Engineer: The target is a peptidase S26 domain-containing protein from Actinomycetota.

Target sequence: MFGFSTVVVSGNSMSPAYNQGDFLLIRSLSGQRHTFSIGQVYLVQDPNREGVKLLKRLKESRMEHGIIRYWVEGDSKESNDSRSWGWLEGDKFVGKVLLRYRKG

Starting minibinder: MTEEEKREEAIRLIREIAEEGYTEEKILRIVRLAKRLPNPVASELLIMLLKVMGLEPFQIHAN

Analyst: All the structures and binding outcomes here are computational estimates, and none has been measured.

Engineer: The first round is F58G, in a binder loop. What happens?

Analyst: It ranks about level with the start, which remains the parent, the design each mutation is made on. F58 forms backbone hydrogen bonds with target T6 and V8, while glycine has no steady contact. Neighboring loop residues lose some packing, but the binder gains packing on target F4, L98 and L99, which may compensate.

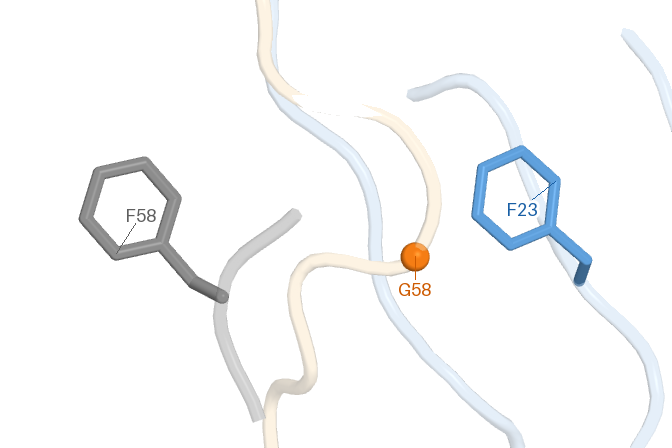
F58G near target F23, with the old binder laid onto the new pose; close-ups show the old side chain in gray, the new in orange and target residues in blue. Each close-up shows one of several predicted models, with close polar atoms joined by dashes; the text counts only contacts that most of the models share.

Engineer: What about L55Y, in the same loop?

Analyst: Predicted affinity falls, so leucine stays. L55 rests against target M1 and F4, and with tyrosine the binder cannot be placed reliably. A larger ring with a polar hydroxyl may fit that greasy patch poorly.

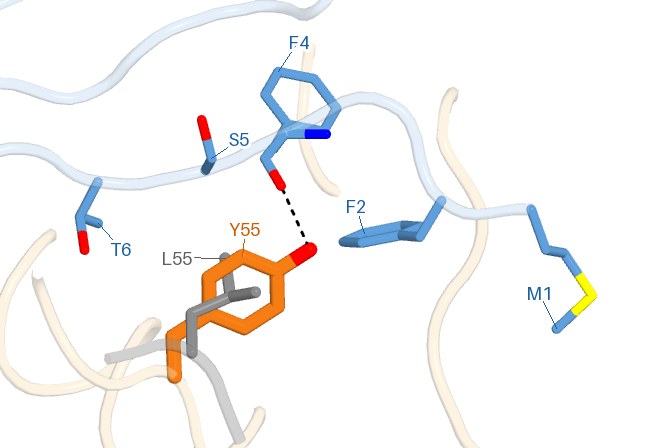
L55Y beside target M1, F2, F4, S5 and T6.

Engineer: And N63K, at the binder's C-terminus?

Analyst: The ranking is essentially unchanged, and the parent is kept. N63 hydrogen-bonds through its backbone to target S13, K56 and S79. Lysine offers the same backbone groups, which could explain the tolerance, but the variant's pose is too uncertain to say whether those bonds survive.

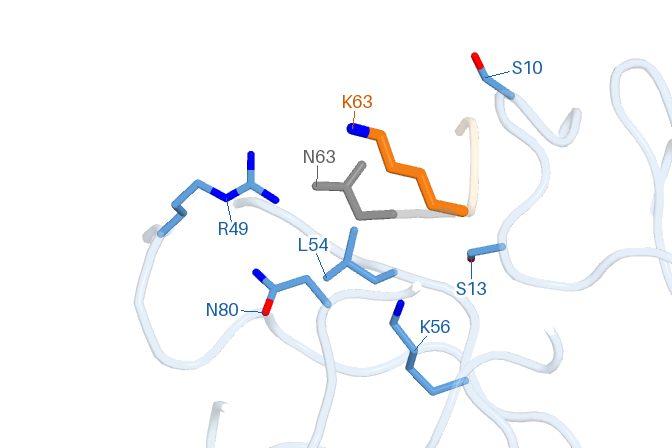
N63K laid onto the earlier design's pose, with target S10, S13, R49, L54, K56 and N80.

Engineer: How does V31M, in the binder's second helix, fare?

Analyst: It is a poorer predicted binder and is dropped. V31 nestles against target L98 and L99, whereas the variant has no dependable pose. Methionine is also hydrophobic, so its extra length or flexibility is the likelier problem.

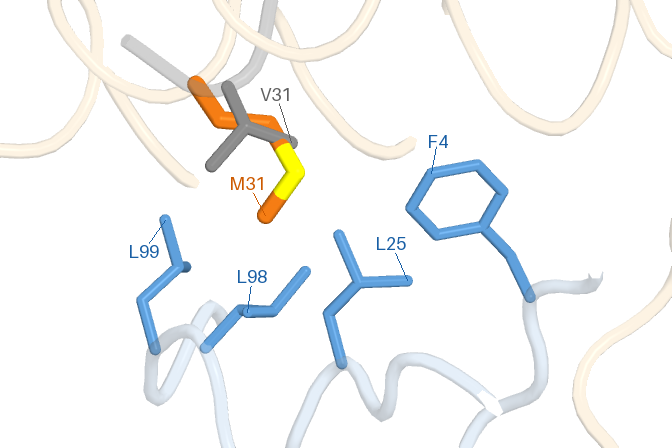
V31M with target F4, L25, L98 and L99.

Engineer: And V31W at that position?

Analyst: That is also computed to be unfavorable, so valine stays. The prediction gives no clear arrangement to compare with valine's contacts. Since both larger side chains rank lower, I infer that room beside the two target leucines is limited.

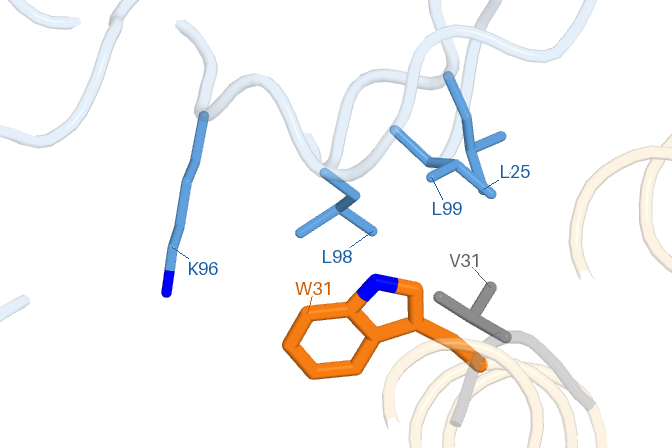
V31W with target L25, K96, L98 and L99.

Engineer: What does L46I do in the binder's third helix?

Analyst: Predicted affinity rises sharply, and this becomes the parent. Leucine touches target Y101, while isoleucine reaches both L99 and Y101. Binder L28 also gains packing on target L98, though binder Y22 loses target F2. Isoleucine is the same size as leucine but branches nearer the backbone, so the gain plausibly comes from a better match of shape.

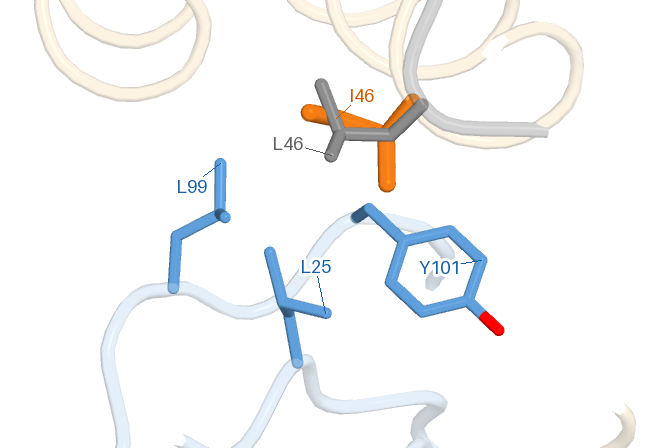
L46I beside target L25, L99 and Y101.

Engineer: Next is L28N, in the second helix.

Analyst: It ranks lower than the new parent and is set aside. L28 lies against target L98, and asparagine holds no lasting contact. A polar amide is probably a poor cover for that nonpolar side chain.

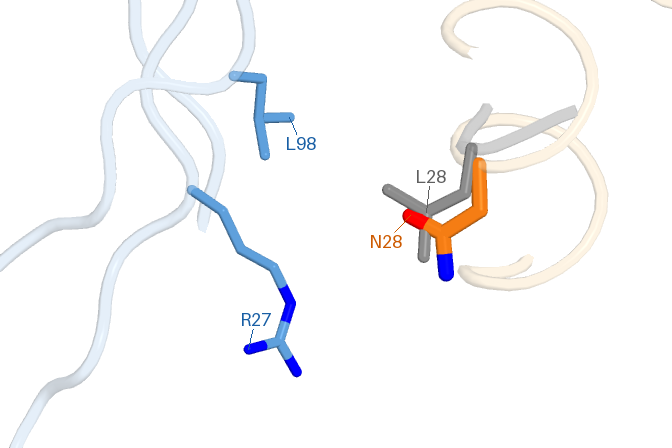
L28N with target R27 and L98.

Engineer: What about E24M, a turn earlier?

Analyst: It is predicted to destabilize the complex greatly, so glutamate stays. E24 touches target F2 and forms a salt bridge with target R27. Methionine lies against target F4 and R27 but has no charge to pair with the arginine. Its packing apparently cannot replace the salt bridge.

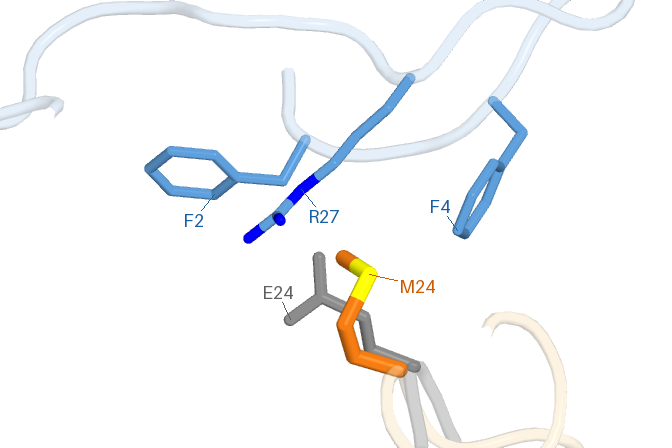
E24M with target F2, F4 and R27.

Engineer: Back at binder position 31, how does V31K compare?

Analyst: It ranks far lower and is not kept. Valine's fit against target L98 and L99 gives way to an unresolved pose. Lysine is both long and charged, so it may add the cost of burying a charge to the crowding suspected for methionine and tryptophan.

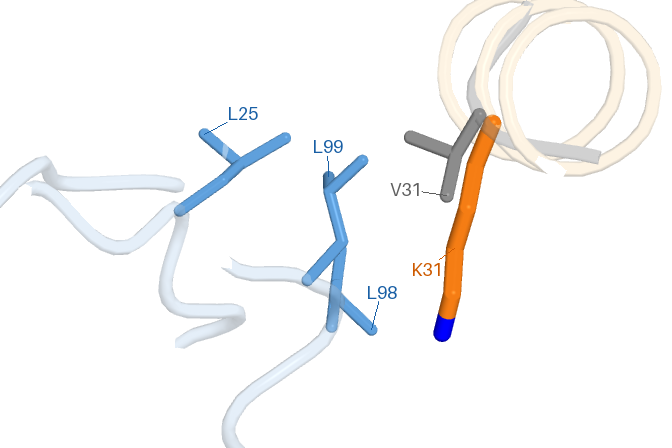
V31K laid onto the earlier design's pose, with target L25, L98 and L99.

Engineer: What is the result for I46K?

Analyst: Predicted affinity falls steeply, and isoleucine stays. Lysine still touches target L99 and adds a hydrogen bond to the backbone of target R100, but gives up the packing on Y101. Binder S43 also loses its bond to target Y101, and binder L50 leaves target T6. New contacts with target L25 and S5 seem not to make up for a charged group at this hydrophobic site.

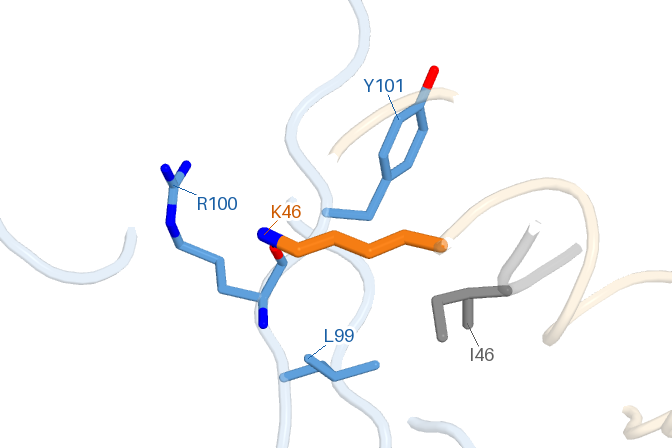
I46K beside target L99, R100 and Y101.

Engineer: And S43P, in the same helix?

Analyst: The mutation is computed to be unfavorable and is dropped. Serine hydrogen-bonds to the backbone of target Y101, while proline only grazes that residue, and binder L50 loses its contact with target T6. Proline cannot donate a hydrogen bond and also constrains the helix backbone, so either property could contribute.

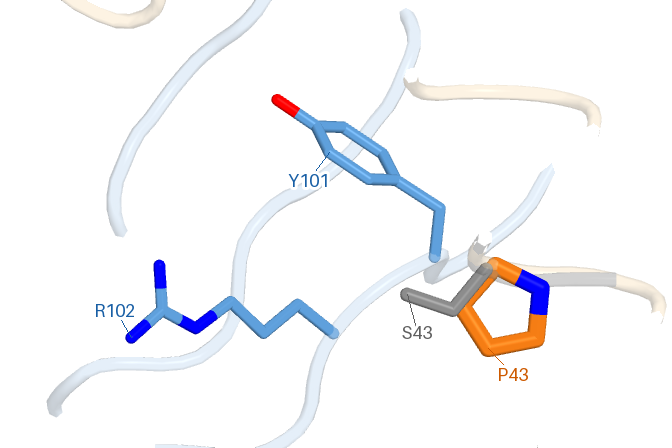
S43P with target Y101 and R102.

Engineer: How does I46F do?

Analyst: It is a much poorer predicted binder, so the parent stands. Isoleucine sits against target L99 and Y101, but no trustworthy placement emerges with phenylalanine. Hydrophobicity alone appears insufficient here, and the rigid ring may be too bulky.

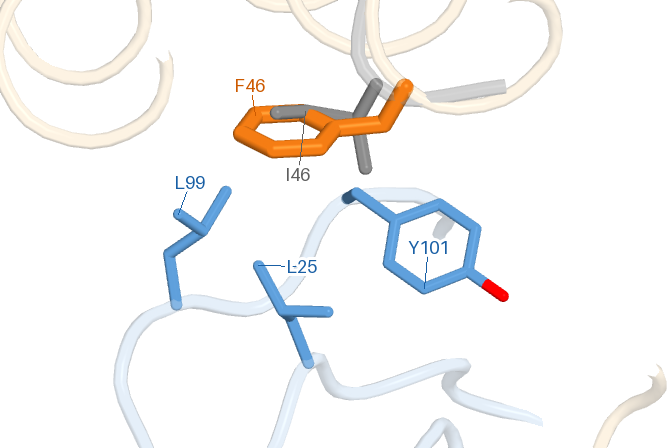
I46F with target L25, L99 and Y101.

Engineer: Returning to the loop, what about F58N?

Analyst: Predicted affinity is about the same, and the parent is unchanged. Asparagine keeps the backbone hydrogen bonds to target T6 and V8 while losing phenylalanine's packing on V7. That suggests the aromatic ring adds little overall.

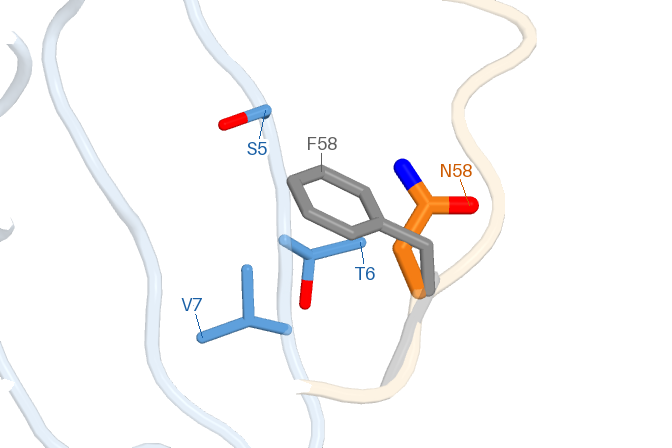
F58N beside target S5, T6 and V7.

Engineer: And I46Q?

Analyst: It is predicted to destabilize the complex severely and is discarded. The pose is too uncertain to show what replaces isoleucine's contacts with target L99 and Y101, though a polar amide probably suits them poorly. Taken with leucine, lysine and phenylalanine, this points to a site that selects for both nonpolar character and shape.

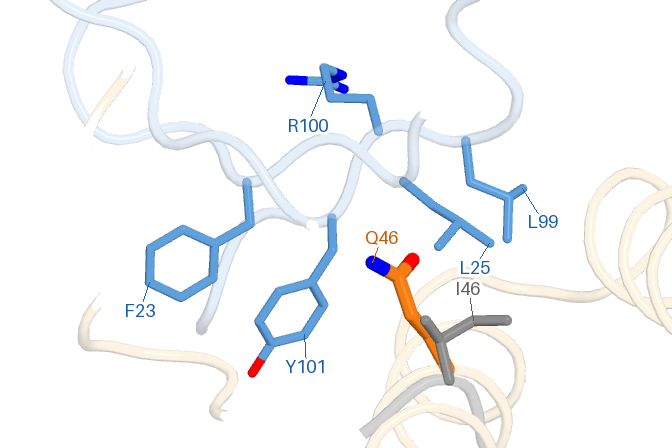
I46Q with target F23, L25, L99, R100 and Y101.

Engineer: What does F58G do now that the parent carries L46I?

Analyst: It ranks higher and becomes the parent. Phenylalanine's backbone bonds to target T6 and V8 and its packing on V7 give way to glancing contacts, and the binder shifts. Binder H61 now meets target V8, while binder A62 rests on V7 and pairs backbones with V8. Binder L50 and P57 lose target T6, and P57 also loses V8.

Glycine's flexibility may let the binder's terminal strand settle differently along the target's strand. The same mutation makes no clear difference in the starting design, so its effect appears to depend on the residue at binder position 46.

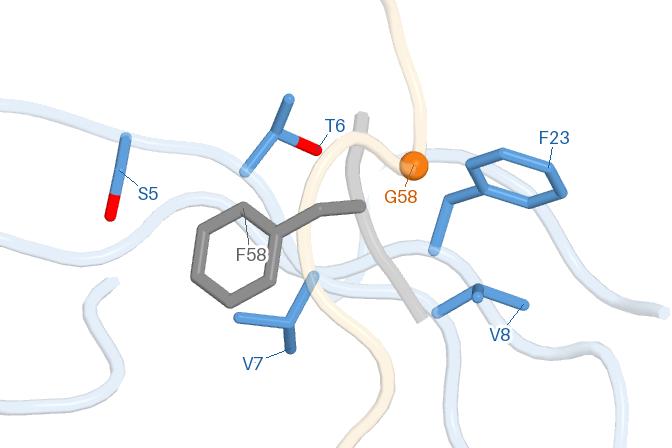
F58G with target S5, T6, V7, V8 and F23.

Engineer: What about A62K, in the binder's strand?

Analyst: That is computed to be strongly unfavorable, so alanine stays. A62 fits against target V7 and L55 and makes backbone hydrogen bonds with V8 and S10. Lysine touches only target G11. Binder H61 also loses target V8, and binder N63 loses its bonds to target S10 and K53. The long, charged side chain probably cannot fit where the methyl group sits and so disturbs the strand pairing.

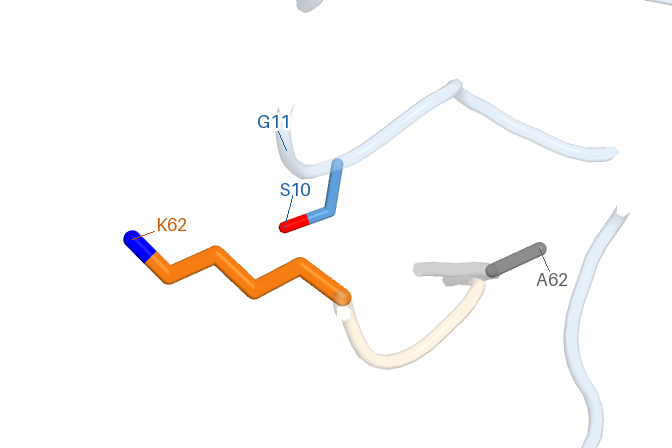
A62K near target S10 and G11, with the old binder laid onto the new pose.

Engineer: How does A42R, in the third helix, fare?

Analyst: It is predicted to stabilize the complex and is carried forward. Alanine has no consistent contact, whereas arginine lies along target L99 and Y101 and hydrogen-bonds to the backbone of R100. Its long nonpolar stem and hydrogen-bonding tip seem well matched to that surface.

Elsewhere, binder L50 regains target T6, and the backbones of binder E56 and G58 bond to T6. Binder S43 and I47 lose their contacts with target Y101, and binder A62 loses target V7, so the gain may reflect more than the arginine's own contacts.

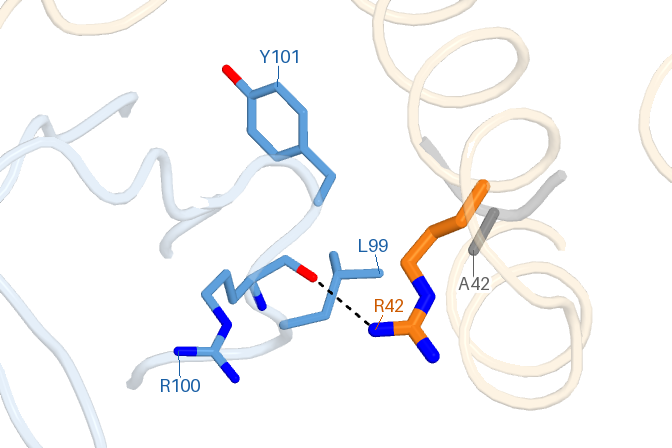
A42R beside target L99, R100 and Y101.

Engineer: Which design is best overall?

Analyst: The one carrying A42R, L46I and F58G. It ranks far higher than the start, and its interface is predicted with confidence.

Final sequence: MTEEEKREEAIRLIREIAEEGYTEEKILRIVRLAKRLPNPVRSELIIMLLKVMGLEPGQIHAN

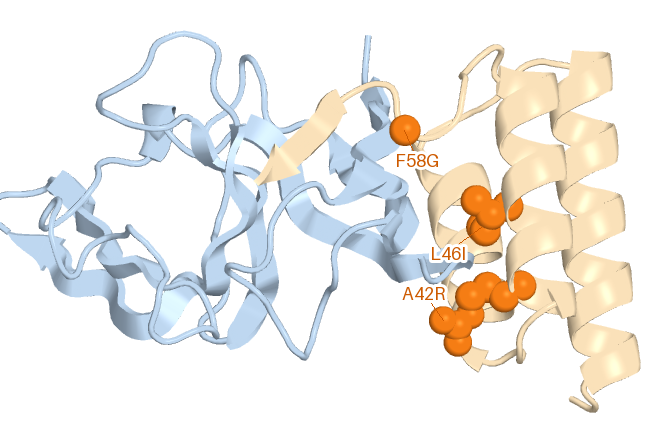
The whole final complex, with the target pale blue, the binder pale orange and the side chains that differ from the start as orange spheres.

Engineer: So what does this target want from a binder?

Analyst: The predictions favor closely fitted nonpolar side chains against target L98, L99 and Y101: leucine at binder position 28, valine at 31 and especially isoleucine at 46. Arginine at 42 extends that coverage and reaches the target backbone. They also favor glutamate at binder position 24 to pair with target R27, and leucine over tyrosine at 55, against target F4.

Along target T6 to S10, they favor backbone pairing through binder residues 59, 60 and 62, with a small alanine at 62 and, once I46 is present, glycine at 58. In the binder, they argue against larger or charged residues at 31, polar or aromatic ones at 46, a polar one at 28, proline at 43, lysine at 62 and removing the negative charge at 24.